# Tuning a minibinder against a Streptomyces peptidase

The starting design is a 79-residue helical minibinder that rests its first and third helices on a loop-rich face of a peptidase from an unclassified Streptomyces.

Target sequence, possibly one domain of the enzyme: MGEMQMSRYPVAPGCELNVRSGPGTGYAVVDVLPQGATVPVNCQTPGTTVSGPYGTSNIWDNIGNGRFVSDAYVKTGSDGYVAARCG

Starting design: ESESARYMRRFERYMRRFFADLEKGRSYSASRVRFAERTLRMLEAGAHLIERDDERESHGNFLRAVRRYLREARREAAQ

The two are predicted to dock like this:
């Protein structure tokens, strides 16, 4: 298996962002990303609708190890999916 | 339309402008600072209108970002 490099996307400037154990605000917060963070997007799945700097979205980004962030805070350059659906 | 719904629409409009400005680069011009100050007043006054947990999280995130910006602006003005 060759070396993999996943695209990373910035979190909205000036924001700290909750990292959750699942795709929604009903899942436990397991970490908080500092301002200036970038994240990989391994896969994406629908969940809780969130209004954020990049729009209102129900898309949640899996950033690895069962960790999810709301796509409304991630500058992917798209309002839609940019990675495969999870699962 | 409920007062909460009107507030959340204003919240989204202000949030998008604030972060779009930051995307252009950090600046402490008089106009940006005045907008941030107005935004802070709106957020503090509107906190009681938040009905949903997801709205409360977004509100808290934005409030912290605005307060950080204004602290930085005050530091810049003191130099």
């Amino acid at each position: 298996m060759g070396e993999m490099q996943m695209s990373r996307y910035p979190v909205a400037p000036g924001c700290e962002l909750n990292v959750r154990s699942g795709p929604g605000t009903g899942y436990a917060v397991v970490d908080v990303l500092p301002q200036g963070a970038t994240v990989p997007v391994n896969c994406q799945t629908p969940g809780t609708t969130v209004s954020g700097p990049y729009g209102t979205s129900n898309i949640w980004d899996n950033i690895g190890n069962g960790r999810f962030v709301s796509d409304a805070y991630v500058k992917t350059g798209s309002d839609g999916y940019v990675a495969a659906r999870c699962g | 339309e409920s007062e909460s719904a009107r507030y959340m629409r204003r919240f989204e409009r202000y949030m998008r402008r604030f972060f779009a400005d930051l995307e252009k680069g950090r600046s402490y011009s008089a106009s940006r600072v005045r907008f941030a100050e107005r935004t802070l007043r709106m957020l503090e006054a509107g906190a009681h209108l938040i009905e949903r947990d997801d709205e409360r999280e977004s509100h808290g995130n934005f409030l912290r970002a605005v307060r950080r910006y204004l602290r930085e602006a005050r530091r810049e003005a003191a130099q």

On the binder's helix 1, Glu12, Met15 and Arg16 lie along the target loop from Ser51 to Gly55, while Phe19, Leu22 and Glu23 meet the area around the target's Pro13, Pro53 and Lys75. On helix 3, Asp54, Glu57, Ser58 and Arg68 reach the target's Thr25, Arg20, Ser51 and Glu16, respectively.

Every structure and binding outcome here is computed, and none comes from a measurement. Each round alters the baseline, the best design so far.

## Round 1: M15Q/I50M

What happens with glutamine at binder position 15 in helix 1 and methionine at loop position 50?

Prediction: Binding is improved, and both substitutions enter the baseline. Met15 lay against the target's Ser51 and Gly52, whereas Gln15 lies against Gly52 and Pro53. Position 50 makes no lasting target contact either way. The binder's Glu12 gains a hydrogen bond to the target's Thr56, and its Arg16 leaves Gly55. A polar amide may suit this loop's exposed backbone, but the two substitutions cannot be credited separately.

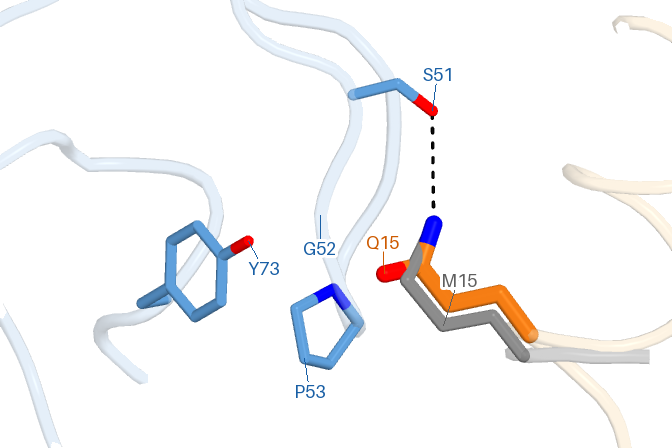
M15Q, with the old side chain in gray, the new one in orange, and the target's Ser51, Gly52, Pro53 and Tyr73 in blue. Dashes in these pictures mark polar contacts in a single prediction; a bond that most other predictions lack is treated as absent in the text.

## Round 2: Q15E/F19V

How does helix 1 fare with an acid at 15 and a small branched side chain at 19?

Prediction: Binding is weaker, so the baseline stays. Glu15 keeps the glutamine's packing and adds a hydrogen bond to the target's Tyr73. Phe19 touched the target's Cys15 and Pro53; Val19 touches Ala12, Pro13, Pro53 and Tyr54. The binder's Asp54 also leaves the target's Thr48. The added contacts may not make up for the lost ring, though the new charge could also be responsible.

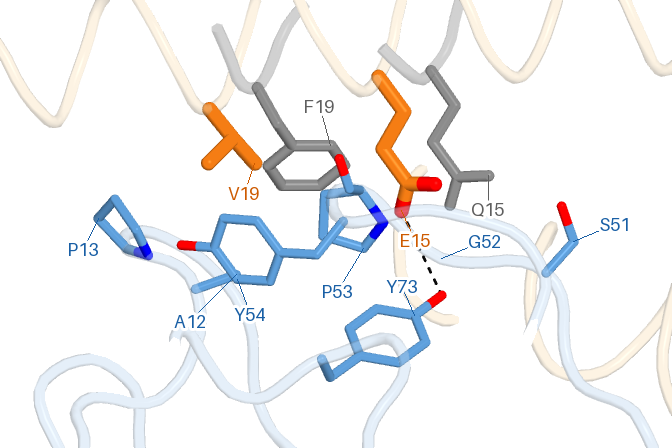
Q15E/F19V beside the target's Ala12, Pro13, Ser51 to Tyr54, and Tyr73.

## Round 3: E23Y

What does tyrosine do in place of Glu23 on helix 1?

Prediction: Affinity is much lower. Glu23 formed a salt bridge with the target's Lys75, hydrogen-bonded to Tyr54 and rested against Pro13. The variant cannot be placed with confidence, so its contacts are unknown, but a bulky neutral ring is unlikely to replace that charge pair.

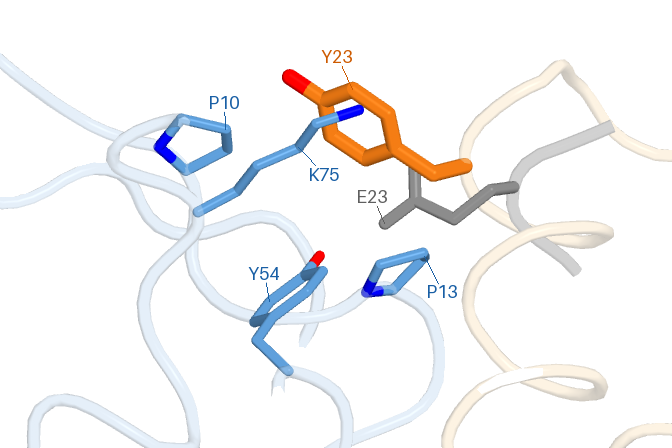
E23Y with the target's Pro10, Pro13, Tyr54 and Lys75.

## Round 4: S58A

What follows when Ser58 on helix 3 becomes alanine?

Prediction: Binding is reduced. The serine hydroxyl hydrogen-bonded to the backbone of the target's Ser51, while alanine only grazes Ser51 and Tyr73. Since the side chains differ by just that hydroxyl, the lost bond is the likely cause.

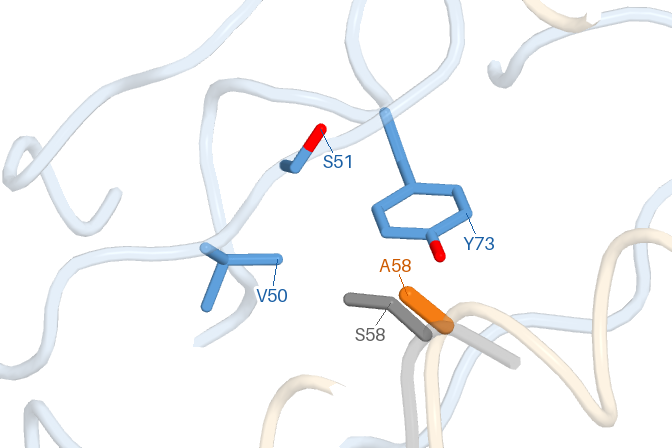
S58A near the target's Val50, Ser51 and Tyr73.

## Round 5: F62L

How does leucine compare with Phe62 on helix 3?

Prediction: The substitution is advantageous and joins the baseline. Neither side chain has a persistent contact with the target, although the binder's Glu12 now settles against the target's Ser51. The contacts do little to explain the gain, which may come from how the binder's own helices fit together.

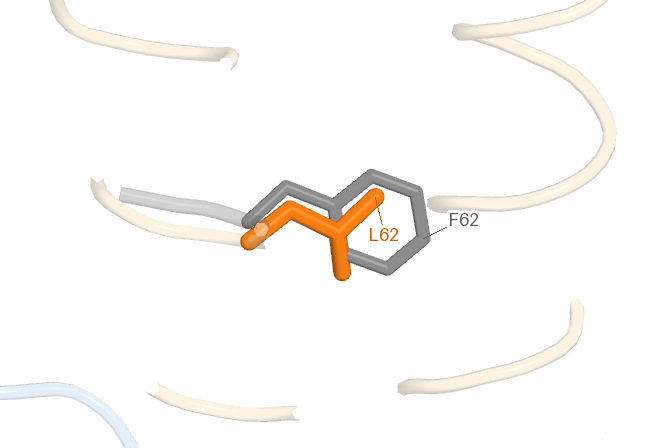
F62L, with no target residue near enough to draw.

## Round 6: R17Q/F19H

What comes of glutamine at 17 and histidine at 19, both on helix 1?

Prediction: Binding is far weaker. Position 17 stays clear of the target before and after. His19 keeps the phenylalanine's contacts with the target's Cys15 and Pro53 and adds a hydrogen bond to the Pro13 backbone. Burying a polar ring on this nonpolar patch may cost more than the bond returns, but a contribution from R17Q cannot be excluded.

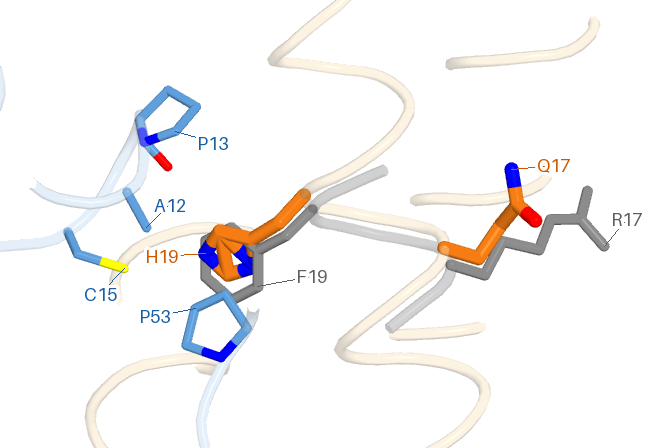
R17Q/F19H with the target's Ala12, Pro13, Cys15 and Pro53.

## Round 7: L22V

What is the effect of shortening Leu22 on helix 1 to valine?

Prediction: Affinity falls sharply. Both side chains touch the target's Pro13, so the contacts alone do not explain it. Valine reaches less far and favors helices less than leucine, and either property could matter.

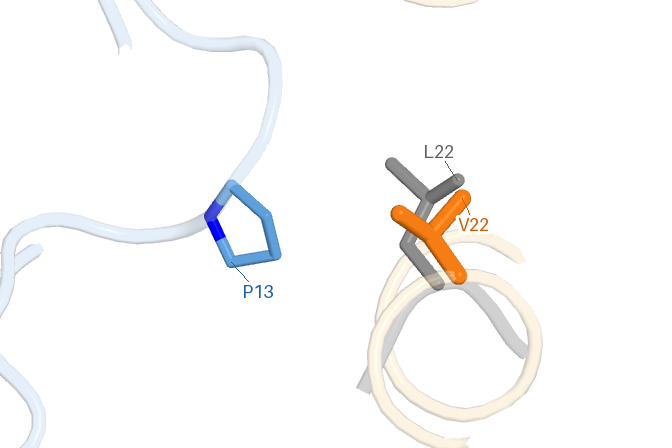
L22V next to the target's Pro13.

## Round 8: E12L/E23F

How does helix 1 respond when Glu12 becomes leucine and Glu23 becomes phenylalanine?

Prediction: The pair is severely damaging, and no reliable pose emerges. Glu12 sat against the target's Ser51, and Glu23 bonded to Tyr54 and Lys75. Phenylalanine can make neither the hydrogen bond nor the salt bridge. That fits the tyrosine result at 23, but leaves the effect of E12L alone unknown.

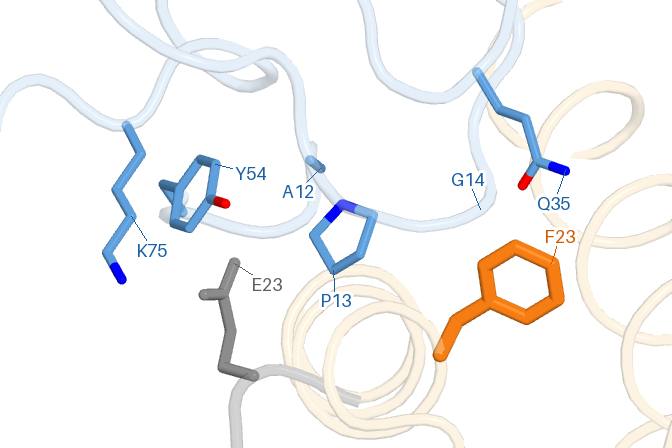
E23F, with the variant laid onto the earlier design's pose, near the target's Ala12 to Gly14, Gln35, Tyr54 and Lys75.

## Round 9: S58E

What about glutamate at position 58 of helix 3?

Prediction: Binding is greatly reduced, and the binder's placement becomes uncertain. Ser58 sat within hydrogen-bonding distance of the target's Ser51 backbone, a spot where a longer, charged side chain may not fit. Together with the alanine result, this suggests a need for both small size and a hydroxyl.

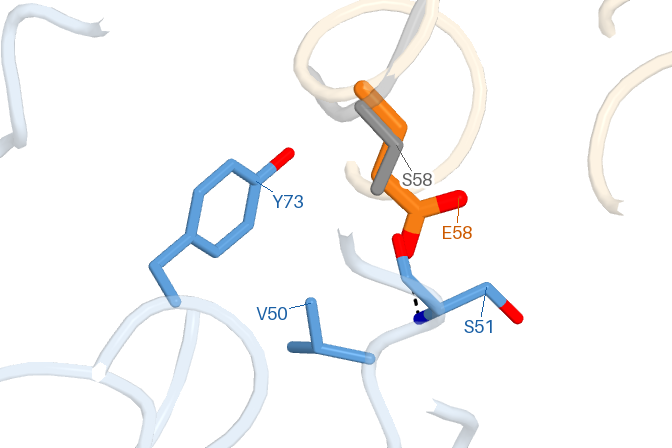
S58E beside the target's Val50, Ser51 and Tyr73.

## Round 10: F19L

Where does leucine at position 19 of helix 1 leave the design?

Prediction: Affinity is far lower, with no dependable pose. Phe19 lay on the target's Cys15 and Pro53, and here it is replaced alone. Hydrophobicity by itself seems insufficient: a broad, nonpolar ring probably fits best, consistent with the valine and histidine variants. Why the valine variant fared less badly is unclear.

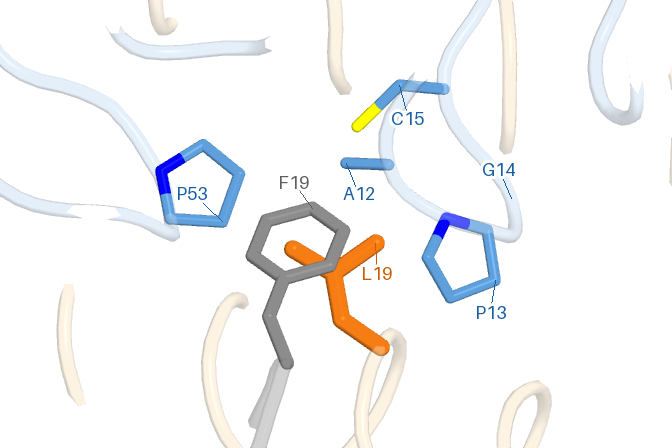
F19L with the target's Ala12 to Cys15 and Pro53.

## Round 11: N61D/R68E

What happens when Asn61 and Arg68 on helix 3 both become acidic?

Prediction: Binding is much weaker, and the complex cannot be modelled confidently. Asn61 touched and hydrogen-bonded to the target's Tyr73. Arg68 formed a salt bridge with the target's Glu16 and leaned on Gln35. Two new negative charges near Glu16 plausibly repel it, though the share of each is unknown.

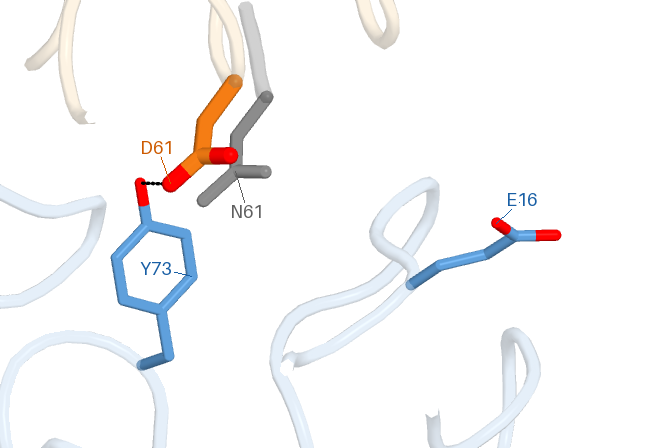
N61D near the target's Glu16 and Tyr73.

## Round 12: D54Q

How does glutamine perform in place of Asp54 on helix 3?

Prediction: Binding is essentially unchanged, and the baseline keeps aspartate. Asp54 touched the target's Thr48, and Gln54 reaches Thr25 as well. Neither the negative charge nor the extra contact appears to count for much.

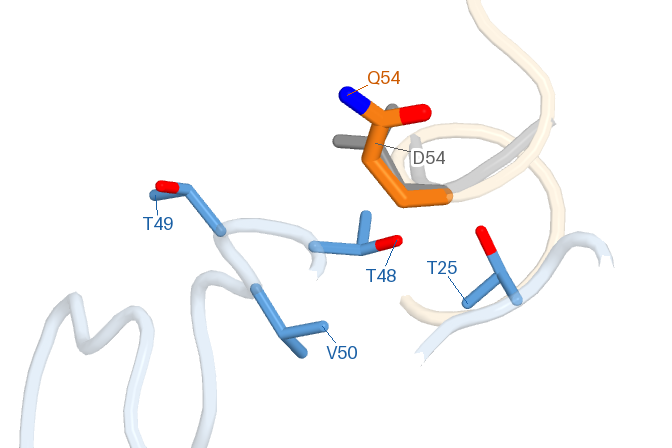
D54Q among the target's Thr25, Thr48, Thr49 and Val50.

## Round 13: Q15K

What does lysine do at position 15 of helix 1?

Prediction: The substitution is highly damaging and leaves the pose in doubt. In the current baseline, Gln15 hydrogen-bonds to the target's Ser51 side chain and the backbone of Ser51 and Gly52, while resting on Gly52 and Pro53. An amide both donates and accepts hydrogen bonds. Lysine only donates, and it brings a charge that may be costly to bury here.

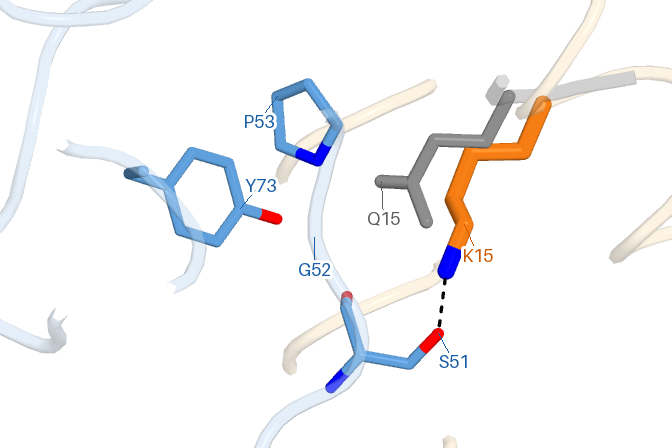
Q15K with the target's Ser51, Gly52, Pro53 and Tyr73.

## Round 14: E23Q

What results from turning Glu23 on helix 1 into its amide, glutamine?

Prediction: Affinity is much lower. Gln23 still hydrogen-bonds to the target's Tyr54 and touches Pro13 and Lys75, but the salt bridge is gone, along with the packing against Tyr54. Because the shape hardly changes, this points to negative charge as the key property, and both aromatic replacements lacked it too.

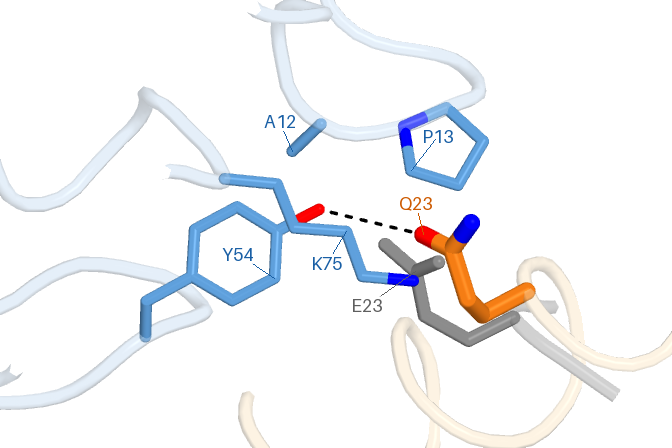
E23Q beside the target's Ala12, Pro13, Tyr54 and Lys75.

## Round 15: Q15V

How does valine fare at position 15 of helix 1?

Prediction: Binding is strongly reduced, with no trustworthy pose. Valine cannot reproduce the hydrogen bonds from Gln15 to the target's Ser51 and Gly52. The starting methionine lacked them too yet had a defined pose, so valine's short, branched shape probably adds to the penalty.

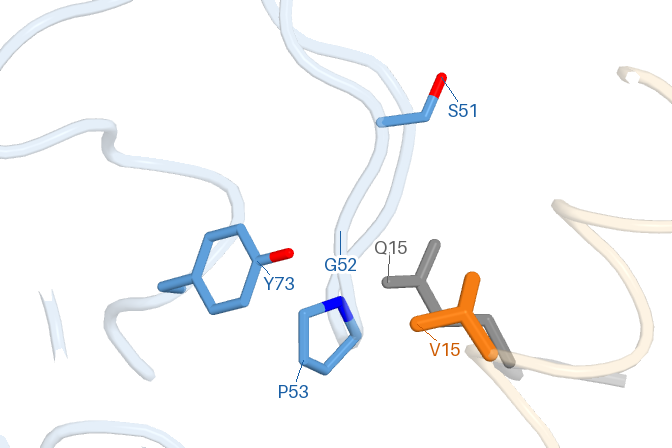
Q15V near the target's Ser51, Gly52, Pro53 and Tyr73.

## Round 16: E57R

What follows from reversing the charge of Glu57 on helix 3?

Prediction: Binding is weaker. Glu57 paired with the target's Arg20 and hydrogen-bonded to Asn18. Arg57 keeps a bond to Asn18, touches Val32 and pairs with the target's Glu16 instead, and the pose shifts.

The binder's Asp53 now pairs with Arg20, its Asp54 touches Thr25, and its Ser58 bonds to Tyr73. On helix 1, however, Leu22 and Glu23 leave the target's Pro13, and Gln15 loses its bond to Gly52. Those losses apparently outweigh the gains.

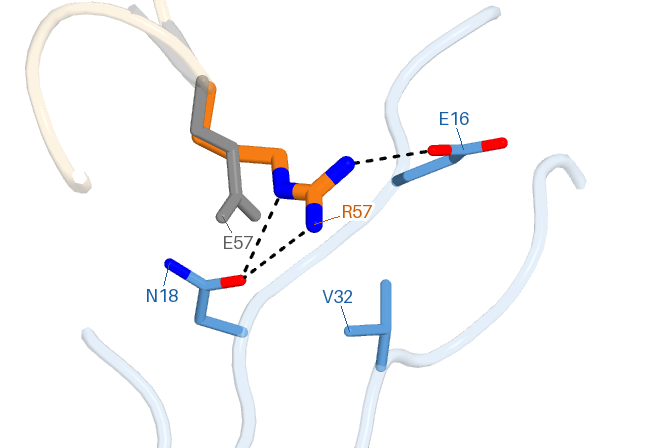
E57R with the target's Glu16, Asn18 and Val32, the old binder laid onto the new pose.

## Round 17: R68Q

How does glutamine compare with Arg68 on helix 3?

Prediction: Affinity is lower. Gln68 hydrogen-bonds to the target's Gln35, which arginine rested against, but gives up the salt bridge to Glu16. A positive charge seems preferable here, in line with the larger loss for the variant carrying R68E.

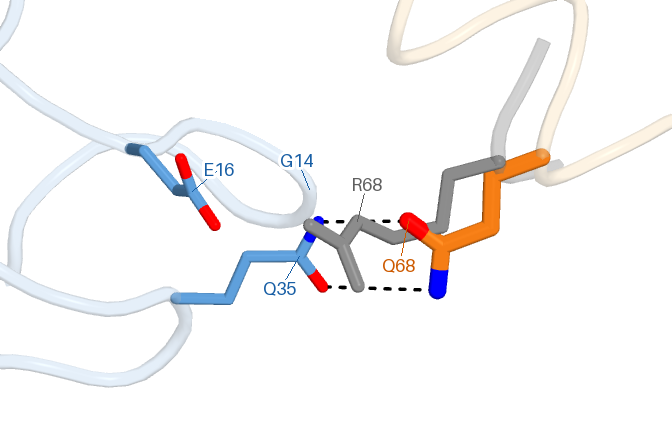
R68Q with the target's Gly14, Glu16 and Gln35.

## Round 18: D54A

What happens when Asp54 on helix 3 becomes alanine?

Prediction: Binding is stronger, and the substitution enters the baseline. Asp54 pressed against the target's Thr48, whereas Ala54 only brushes Thr25, Thr48, Thr49 and Val50. The binder's loop residue Arg52 gains a hydrogen bond to the Thr49 backbone. Since neutral glutamine made no real difference, small size probably matters more than removing the charge, perhaps by letting the loop approach.

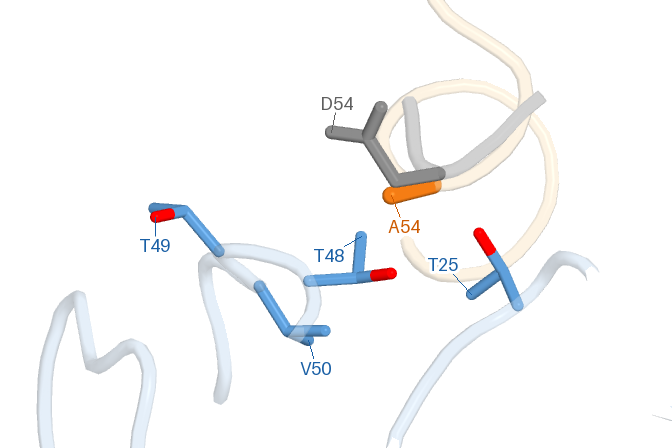
D54A among the target's Thr25, Thr48, Thr49 and Val50.

## The resulting design

The best design overall carries M15Q/I50M/D54A/F62L. Its predicted binding is much stronger than the starting design's, and its interface is modelled with confidence.

Final design: ESESARYMRRFERYQRRFFADLEKGRSYSASRVRFAERTLRMLEAGAHLMERDAERESHGNLLRAVRRYLREARREAAQ

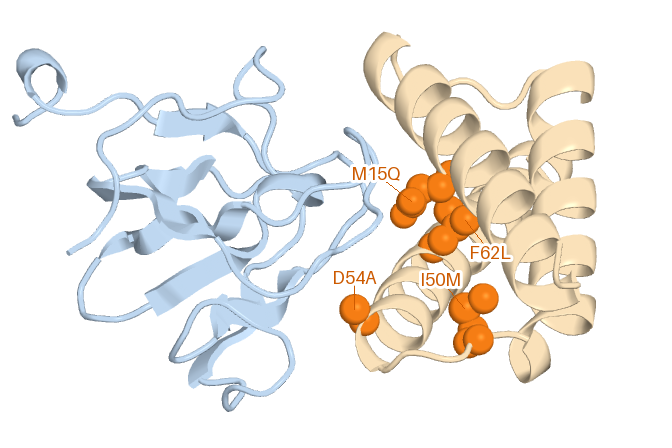
The whole final complex, with the target in pale blue, the binder in pale orange, and side chains that differ from the start as orange spheres.

## What this target wants from a binder

On helix 1, the predictions favor phenylalanine at 19 for the target's Pro13, Cys15 and Pro53, leucine at 22 beside Pro13, and glutamate at 23 for Lys75 and Tyr54. Glutamine at 15 suits the backbone of the target's Ser51 and Gly52.

On helix 3, they favor glutamate at 57 for the target's Arg20 and Asn18, serine at 58 for Ser51 and Tyr73, and arginine at 68 for Glu16. Alanine is preferred at 54, as is leucine at 62, away from the interface. The binder's Glu12 and Asn61 also hydrogen-bond to the target, though neither is tested alone.

The predictions argue against removing or reversing the charges at 23, 57 and 68, replacing the ring at 19, shortening 22, putting lysine or valine at 15, and either trimming or enlarging 58. An added contact is no guarantee of better predicted binding, especially when it comes at the expense of an existing salt bridge.